# A nanobody against a bacterial death domain-containing protein

Our starting design was a nanobody that sat against a helical surface of its target, a bacterial death domain-containing protein, mostly by way of CDR2, with some help from CDR3.

The target sequence: MPAVVVANEWVETARLFGDPENVITDALRNYSIEQCQQRINQAVAQITGYKQQYHCDYKHFHRAIQIDESFLTQIEAQNPLWEEDTMEWEYWLEEQQVWLNRLGDILRR

The starting nanobody: EVQLLESGGGLVQAGDSLRLSCAASGRTFSDYLIGWFRQAPGKEREFVAAINWIIDITYYADSVKGRFTISRDNAKNTVYLQMNSLKPEDTAIYYCAAQELAKRGRYSNPRAYAYWGQGTQVTVSS

Backbone model:
């Protein structure tokens, strides 16, 4: 079982607000929630940019590229780097889901 | 590392359905793109279908589109390949494969996949 040493001045600071073990645990929980939310927000911002650029969500875009020839022709003309955008769009969707899952795990603790 | 175990192969008649399973052990599939490939005797291994597990995005070879469906079961950490309207040309050894999303190549390229199952035989008689 790993242990982390907390400096005495921080233990005493925590004591001002309650039982130090509970205060420290709650502080770490809150910090972890905030860190997850920041990463989710970053991913959402990137995803929103691609939705605006391509005028649809990724599931619709992914299907349309495969089955709608006129849509693909328009995309190739307007967005010649669309394949690179596809990889980045998938990356941010993956990041969003990873951090949502981690946040969910923390919230259930 | 992730270990893959296929099951569900067998001998069926043309027009029949069959469901293949690929169970992961060692690691969960959440960091992976999982694919099905097949190899008929004397032919190169060819792409059938793939799924980006965590965002649930699926890809299909043109030859199976509309007949085959790839899906996932999070609780069982398992990928399925539902094969409907089977034809004799679908006869092959079917392989489950995985590639890490962080190092991913093209979903249809077998060389992009680092992890492979042992394969399961599907035989479709006319």
């Amino acid at each position: 079982m790993p242990a982390v040493v907390v400096a005495n001045e921080w233990v005493e600071t925590a004591r001002l607000f309650g039982d130090p073990e509970n205060v420290i645990t709650d502080a770490l929980r809150n910090y972890s929630i905030e860190q997850c939310q920041q990463r989710i927000n970053q991913a959402v911002a990137q995803i929103t940019g691609y939705k605006q650029q391509y005028h649809c969500d990724y599931k619709h875009f992914h299907r349309a590229i495969q089955i709608d020839e006129s849509f693909l022709t328009q995309i190739e003309a307007q967005n010649p780097l669309w394949e690179e955008d596809t990889m980045e769009w998938e990356y941010w969707l993956e990041e969003q889901q990873v951090w949502l899952n981690r946040l969910g795990d923390i919230l259930r603790r | 590392e992730v270990q893959l175990l296929e099951s569900g192969g067998g001998l069926v008649q043309a027009g029949d359905s069959l469901r293949l399973s690929c169970a992961a052990s060692g690691r969960t599939f959440s960091d992976y793109l999982i694919g099905w490939f097949r190899q008929a005797p004397g032919k190169e291994r060819e792409f059938v279908a793939a799924i980006n597990w965590i965002i649930d995005i699926t890809y299909y070879a043109d030859s199976v589109k509309g007949r085959f469906t790839i899906s996932r079961d999070n609780a069982k950490n398992t990928v399925y390949l539902q094969m409907n309207s089977l034809k004799p040309e679908d006869t092959a050894i079917y392989y489950c494969a995985a590639q890490e999303l962080a190092k991913r190549g093209r979903y249809s390229n077998p060389r992009a996949y680092a992890y492979w199952g042992q394969g399961t035989q599907v035989t479709v008689s006319s």

Nothing here went to the bench: the structures and all effects on binding were computed. Residues are numbered sequentially along each chain, without an antibody numbering scheme.

In CDR2, Ile54 and Ile55 lay along the target helix running from Glu90 to Val98, and Asn52 hydrogen-bonded to its Glu94. The binder's Ile57, Thr58 and Tyr59 gathered around target His62. From CDR3, Leu101 rested on target Glu94, while Arg104 paired with target Glu90 and Glu94. Each step was made on the best design so far, which I'll call the parent.

## Asn52Asp/Ile54Leu

We began in CDR2, where Asn52 hydrogen-bonded to target Glu94 and Ile54 packed against target Glu94, Gln97 and Val98. My guess, from the predictions, is that Asn52Asp/Ile54Leu greatly weakened binding. The variant had no reliable pose. Aspartate would put a negative charge beside a glutamate, a plausible culprit, though leucine's different branching may also have mattered.

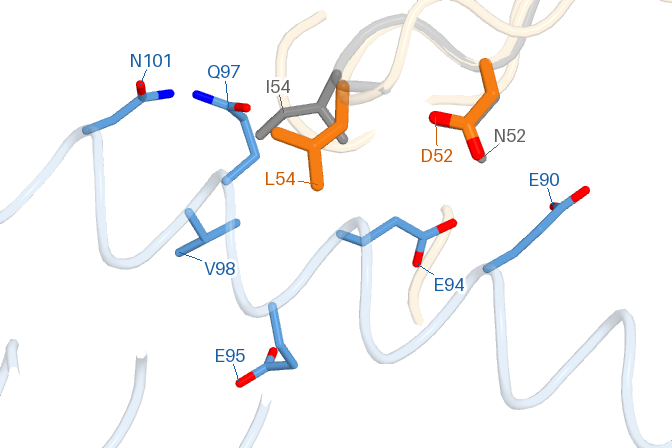
Asn52Asp/Ile54Leu laid onto the parent's pose near target Glu94, Gln97 and Val98, with old side chains gray, new ones orange and target residues blue. Each close-up shows one of several predicted models, with close polar atoms joined by dashes; a bond that most other predictions lack is treated as absent in the text.

## Ile54Asp/Tyr59Thr

This step changed Ile54 along with Tyr59, which leaned on target His62 and hydrogen-bonded to target Glu90. In the modelling, the variant looked like a worse binder than the parent. Its placement was uncertain. Aspartate probably suited the partly nonpolar, partly acidic patch poorly, and threonine is too short to stand in for tyrosine.

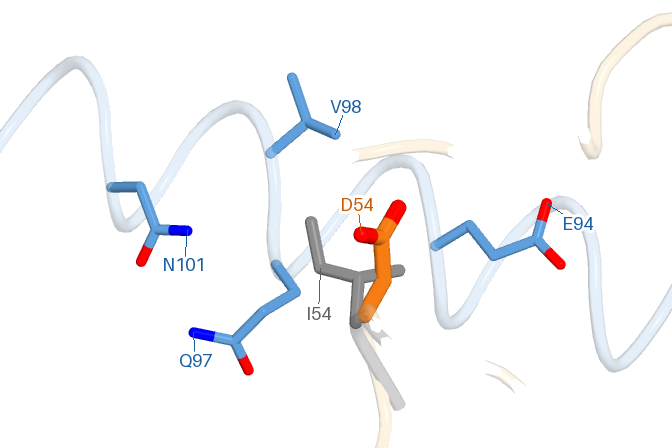
Ile54Asp laid onto the parent's pose, beside target Glu94, Gln97 and Val98.

## Ile57Leu/Leu101Lys

The binder's Ile57 packed against target Tyr58, Lys59 and His62, and its Leu101 against target Glu94. With Ile57Leu/Leu101Lys built in, the target was predicted to find the nanobody a looser partner.

Lys101 did form a salt bridge with target Glu94. But the pose shifted, Leu57 no longer reached target Lys59, and Arg104 lost its bridge to target Glu90, against which the binder's Tyr59 now packed. The new charge pair apparently did not make up for the losses.

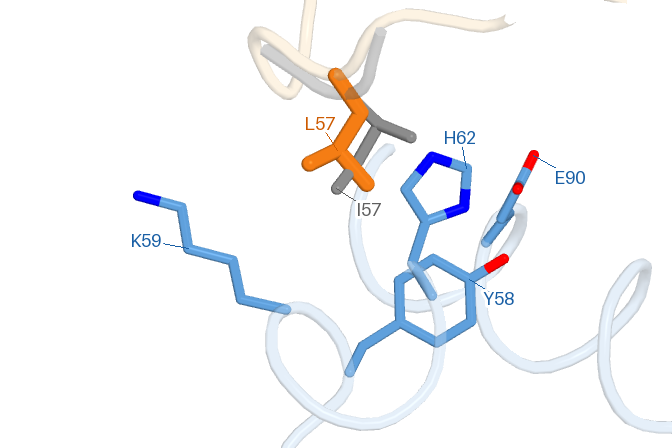
Ile57Leu among target Tyr58, Lys59, His62 and Glu90.

## Thr58Gln/Arg104Asp

The binder's Thr58 hydrogen-bonded through its backbone to target His62, and Arg104 made salt bridges to target Glu90 and Glu94. Thr58Gln/Arg104Asp likely made the nanobody a much looser binder than the parent. No dependable pose emerged. I suspect the charge reversal, which would turn attraction to those glutamates into repulsion, although it was not tested alone.

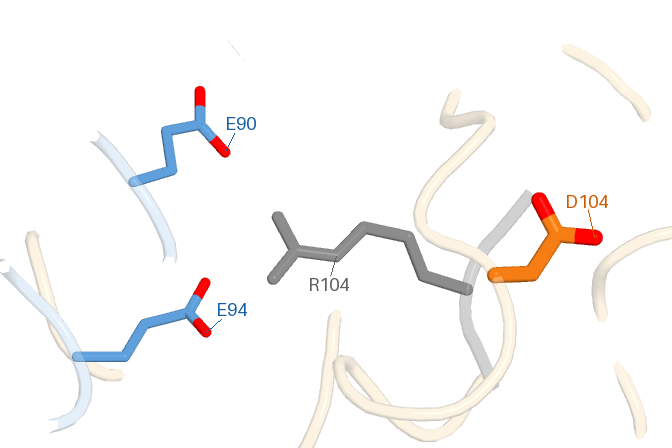
Arg104Asp laid onto the parent's pose, with target Glu90 and Glu94.

## Ile54His/Leu101Met

Both Ile54 and Leu101 of the binder touched target Glu94, with Ile54 also covering target Gln97 and Val98. Predicted binding by this variant trailed far behind the parent's. It could not be placed with confidence. A polar ring may have fitted badly where a compact aliphatic group had been, but methionine could share the blame.

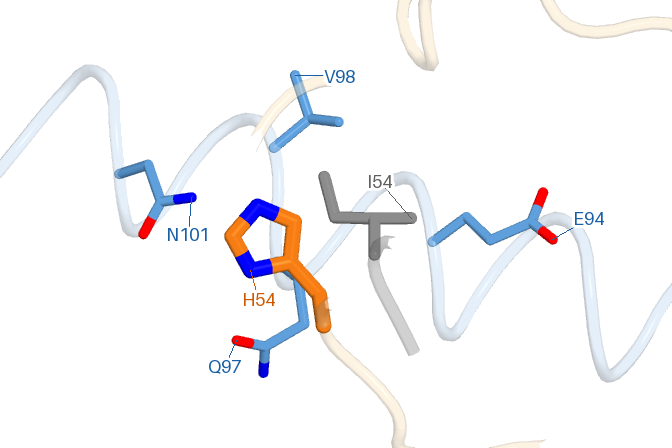
Ile54His beside target Glu94, Gln97 and Val98.

## Asp56Gly/Arg106Tyr

Asp56 in CDR2 only grazed target Lys59, and Arg106 in CDR3 had no lasting contact with the target. Relative to the parent, Asp56Gly/Arg106Tyr sharply weakened the computed association. The pose was unresolved, and the old contacts hardly explain why. Glycine may have loosened the loop, or losing a positive charge may have mattered against this acidic surface.

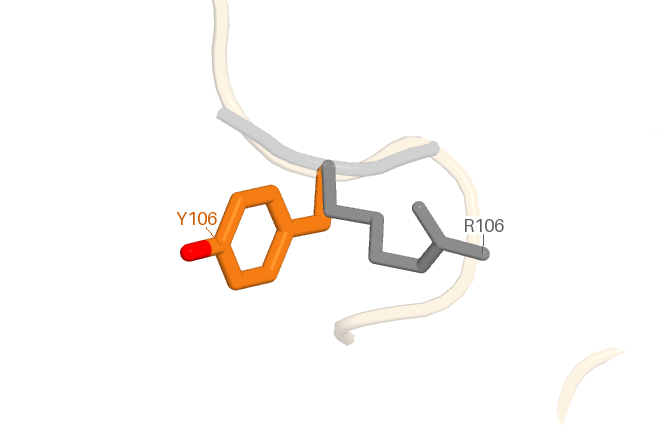
Arg106Tyr laid onto the parent's pose, with no target residue close enough to draw.

## Asp31Leu/Thr58Glu

Asp31 in CDR1 had no settled contact with the target, while the binder's Thr58 made its backbone hydrogen bond to target His62. My reading of the prediction is that Asp31Leu/Thr58Glu strengthened binding, and the variant became the parent.

Leu31 just brushed target Val98, and Glu58 kept the backbone bond, which needs no particular side chain. Those contacts explain little. Removing an acid from CDR1 might have helped near the target's glutamates, but neither substitution can be credited separately.

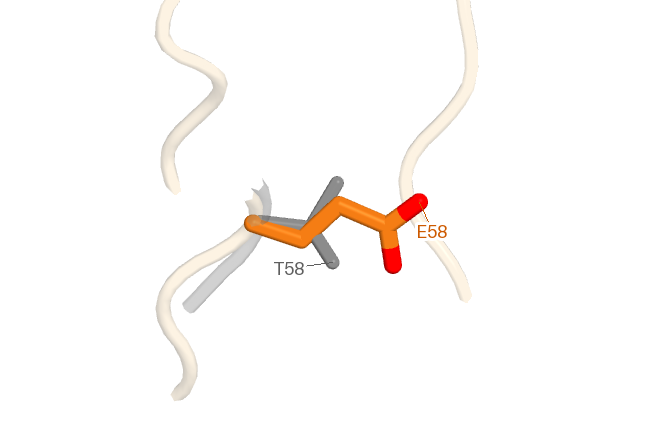
Thr58Glu, with no target residue close enough to draw.

## Tyr32Arg/Ile54Val

Tyr32 in CDR1 did not steadily touch the target, and Ile54 still lay against target Glu94, Gln97 and Val98. This variant looked, by computation, like a better binder than the parent, and both substitutions were carried forward.

Arg32 formed salt bridges with target Glu90 and Glu94 and packed against the latter. Val54 kept target Glu94 and Gln97 but gave up Val98. Elsewhere, the binder's Asp56 lost a salt bridge to target Lys59, while Arg104 settled against target Tyr91 and now paired with target Glu94 and Glu95. Bringing another positive charge to this acidic cluster seems the likeliest benefit, though valine may have contributed.

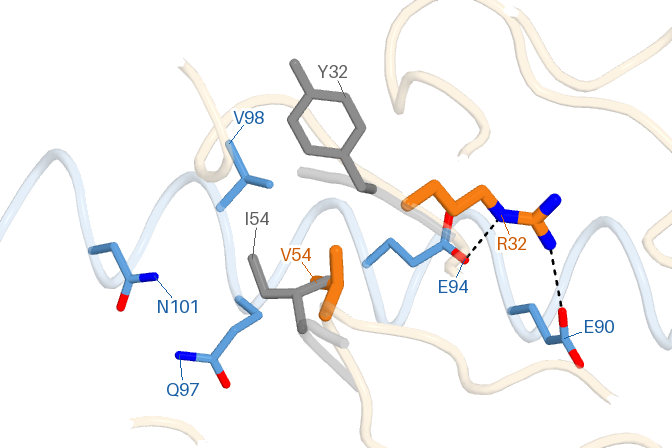
Tyr32Arg/Ile54Val near target Glu90, Glu94, Gln97 and Val98.

## Ile55Trp/Ile57Gln

Now to the remaining isoleucines of CDR2. Ile55 packed against target Glu90, Leu93 and Glu94, and Ile57 against target Tyr58, Lys59 and His62. Given Ile55Trp/Ile57Gln, the target was expected to find the nanobody a far looser partner. There was no trustworthy pose to inspect. Tryptophan may have crowded the helix, glutamine may have offered too little nonpolar surface, or both.

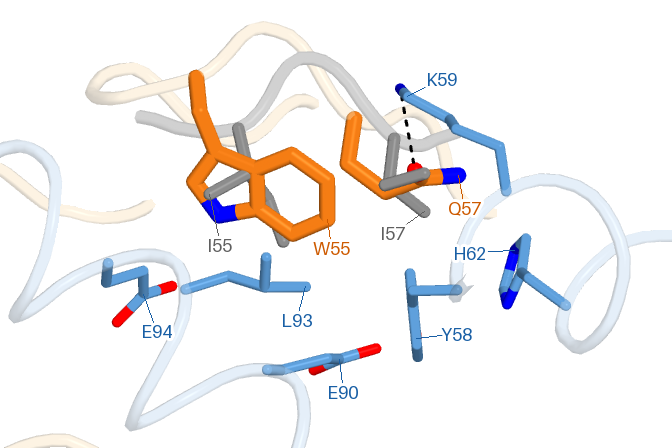
Ile55Trp/Ile57Gln among target Tyr58, Lys59, His62, Glu90, Leu93 and Glu94.

## Ile55Leu

Here Ile55 changed alone, at its seat on target Glu90, Leu93 and Glu94. Ile55Leu likely left the nanobody neither tighter nor looser than the parent, which we kept. Leucine packed against the same residues, suggesting that an aliphatic side chain of this size served however it branched.

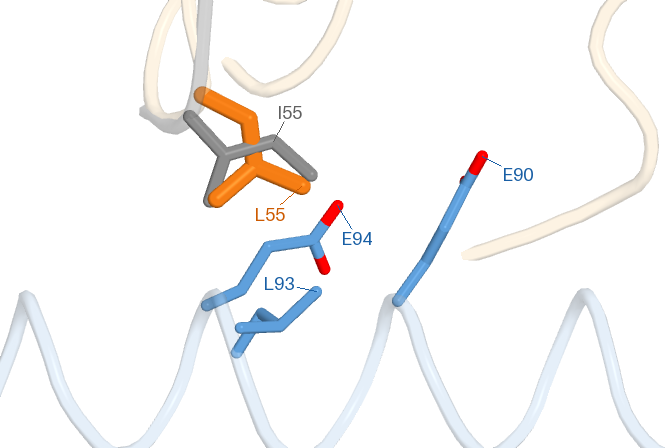
Ile55Leu against target Glu90, Leu93 and Glu94.

## Tyr59Pro

In the parent, Tyr59 packed against target His62 and Glu90 and hydrogen-bonded to that glutamate. Modelled binding by the Tyr59Pro variant fell short of the parent's.

Proline kept His62 but lost Glu90, and the binder's Leu101 came away from target Glu94. Target Gln66 gained a backbone hydrogen bond from the binder's Tyr60 and packing from its Lys65. These apparently could not replace a tyrosine spanning both parts of the site.

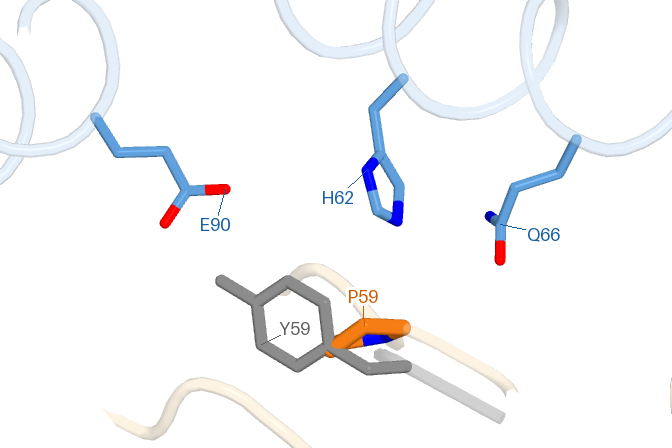
Tyr59Pro with target His62, Gln66 and Glu90.

## Ile57His/Leu101Asn

The binder's Ile57 rested on target Tyr58, Lys59 and His62, and its Leu101 on target Glu94. Compared with the parent, Ile57His/Leu101Asn greatly weakened the predicted association. The variant found no convincing pose. Both substitutions traded hydrocarbon for polar groups, which cost more to remove from water, so either could have undermined the packing.

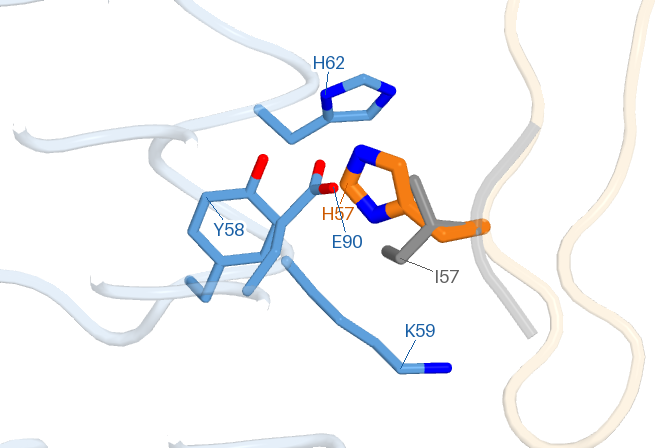
Ile57His laid onto the parent's pose, near target Tyr58, Lys59 and His62.

## Asn52Trp/Arg104Lys

Asn52 hydrogen-bonded to target Glu94, while Arg104 lay on target Tyr91 and paired with target Glu94 and Glu95. Going by the model, I'd say Asn52Trp/Arg104Lys weakened binding severely. The pose was too uncertain to read. Tryptophan might not fit where a small amide had been, and lysine, though still positive, lacks arginine's broad, flat hydrogen-bonding group.

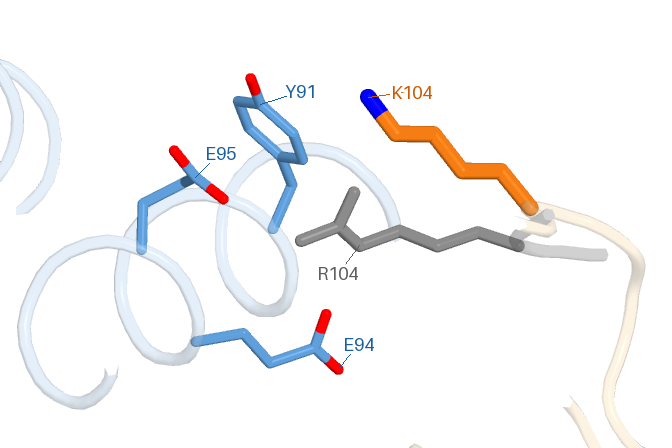
Arg104Lys laid onto the parent's pose, with target Tyr91, Glu94 and Glu95.

## Arg104Phe

This step changed only Arg104, with its packing on target Tyr91 and salt bridges to target Glu94 and Glu95. The Arg104Phe variant looked like a poorer binder than the parent in the prediction. Phenylalanine packed against target Tyr91 and Glu94 but could make no salt bridges, and the binder's Leu101 moved from target Glu94 to Val98. I infer that packing alone was not enough here.

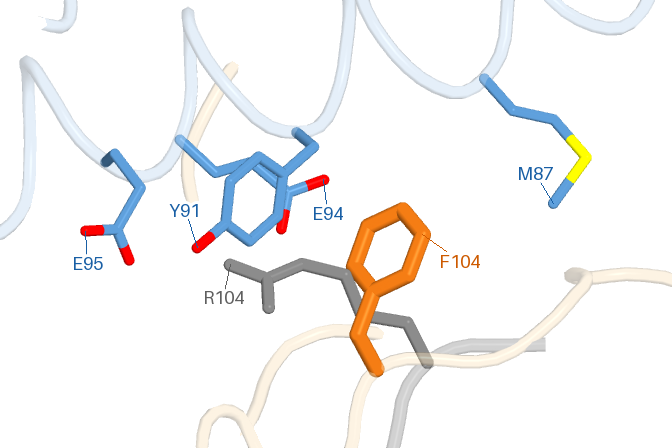
Arg104Phe among target Met87, Tyr91, Glu94 and Glu95.

## Ile57Tyr

We returned to the binder's Ile57, against target Tyr58, Lys59 and His62. With Ile57Tyr in place, the target was predicted to find the nanobody an essentially unchanged partner, so isoleucine stayed. Tyrosine touched the same residues. There seemed to be room for a large ring, with no evident reward for it.

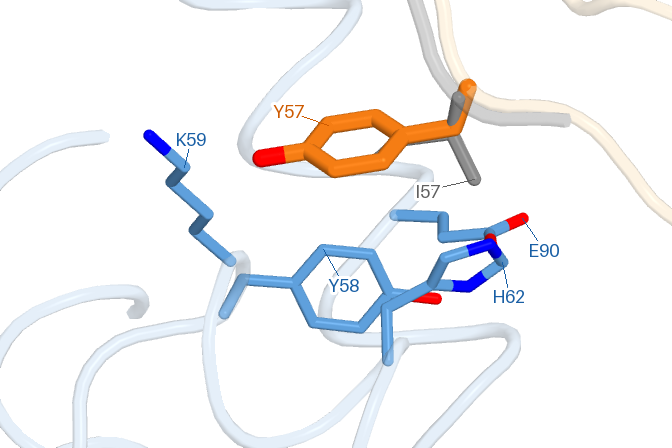
Ile57Tyr beside target Tyr58, Lys59 and His62.

## Val54Arg/Tyr59Arg

The binder's Val54 packed against target Glu94 and Gln97, and its Tyr59 linked target His62 and Glu90. Val54Arg/Tyr59Arg likely made the nanobody far looser in its binding than the parent. No pose was well supported. Despite the nearby glutamates, long charged side chains probably could not reproduce the packing at one or both positions.

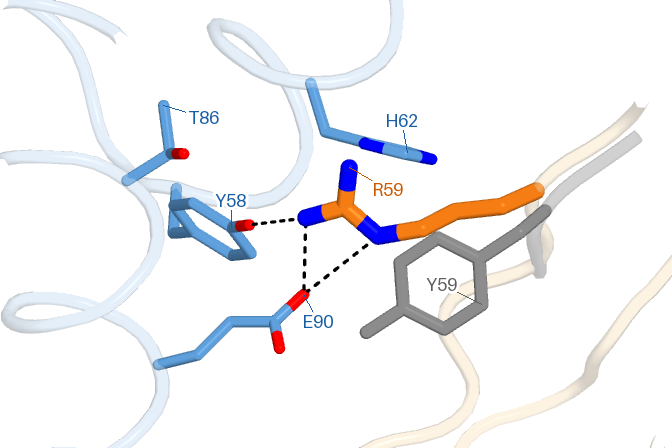
Tyr59Arg with target Tyr58, His62, Thr86 and Glu90.

## Asp56Pro/Tyr59Lys

Asp56 made only glancing contact with target Lys59, while the binder's Tyr59 held target His62 and Glu90. Computed binding by this variant lagged far behind the parent's. The nanobody adopted a different pose, in which Pro56 had no stable contact and its new Lys59 merely skimmed target Glu84. Proline may have distorted CDR2 just as the loop lost its tyrosine anchor.

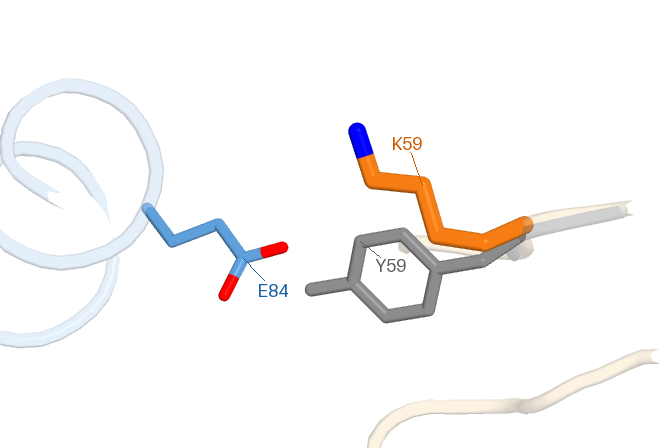
Tyr59Lys near target Glu84, with the parent laid onto the variant's pose.

## Tyr59His

Here another ring replaced the binder's Tyr59, which packed on target His62 and Glu90 and hydrogen-bonded to the latter. Relative to the parent, Tyr59His weakened the modelled association. Histidine scarcely reached either residue, the hydrogen bond disappeared, and the binder's Leu101 slipped off target Glu94. Aromatic character alone seemed insufficient without tyrosine's length and hydroxyl.

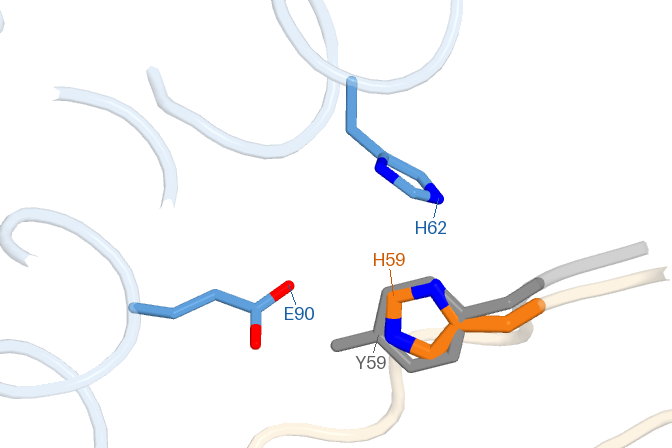
Tyr59His with target His62 and Glu90.

## Trp53Val

Trp53 sat in CDR2, between Asn52 and Val54, without any consistent contact with the target. My guess, following the prediction, is that Trp53Val strengthened binding, and it was kept. Valine made no consistent contact either, so the contacts don't explain the gain. Perhaps a smaller side chain let the loop settle more easily.

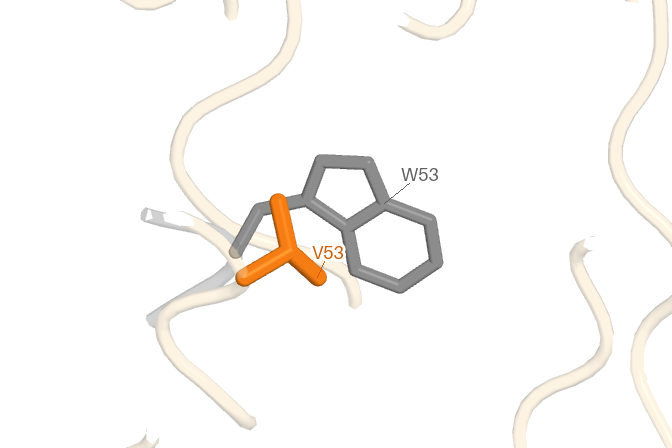
Trp53Val, with no target residue close enough to draw.

## The resulting design and what the target wants

That variant was the best overall, carrying Asp31Leu/Tyr32Arg/Trp53Val/Ile54Val/Thr58Glu. It had a confidently modelled interface and was predicted to bind far better than the starting design.

Its sequence: EVQLLESGGGLVQAGDSLRLSCAASGRTFSLRLIGWFRQAPGKEREFVAAINVVIDIEYYADSVKGRFTISRDNAKNTVYLQMNSLKPEDTAIYYCAAQELAKRGRYSNPRAYAYWGQGTQVTVSS

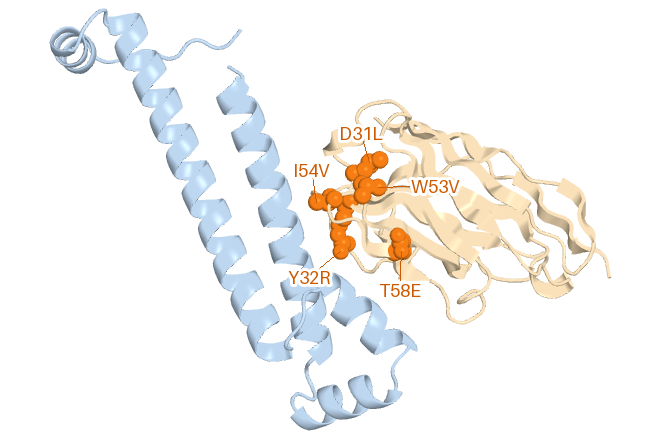
The whole final complex, with the target pale blue, the binder pale orange and side chains that differ from the start as orange spheres.

So what did the predictions favor? Around target Glu90, Glu94 and Glu95, they favored arginines at binder positions 32 and 104, with Asn52 hydrogen-bonding to target Glu94. Along that helix, they favored modest aliphatic side chains: valine or isoleucine at binder position 54, and isoleucine or leucine at 55.

Around target His62, they favored isoleucine or tyrosine at binder position 57, a backbone hydrogen bond from 58, and tyrosine at 59, reaching across to target Glu90. Just before these, the binder's Asp56 ended with a backbone hydrogen bond to target Lys59. At binder position 53, off the contact surface, valine was preferred to tryptophan.

The clearest things to avoid were replacing the binder's Tyr59 and giving up the charge of Arg104. More tentatively, since these came in pairs, the predictions argued against acids facing the glutamates, small polar or charged groups at the packing positions, tryptophan at binder position 52 or 55, and glycine or proline at 56. Positive charge seemed to suit this target only where it left the CDR2 packing intact.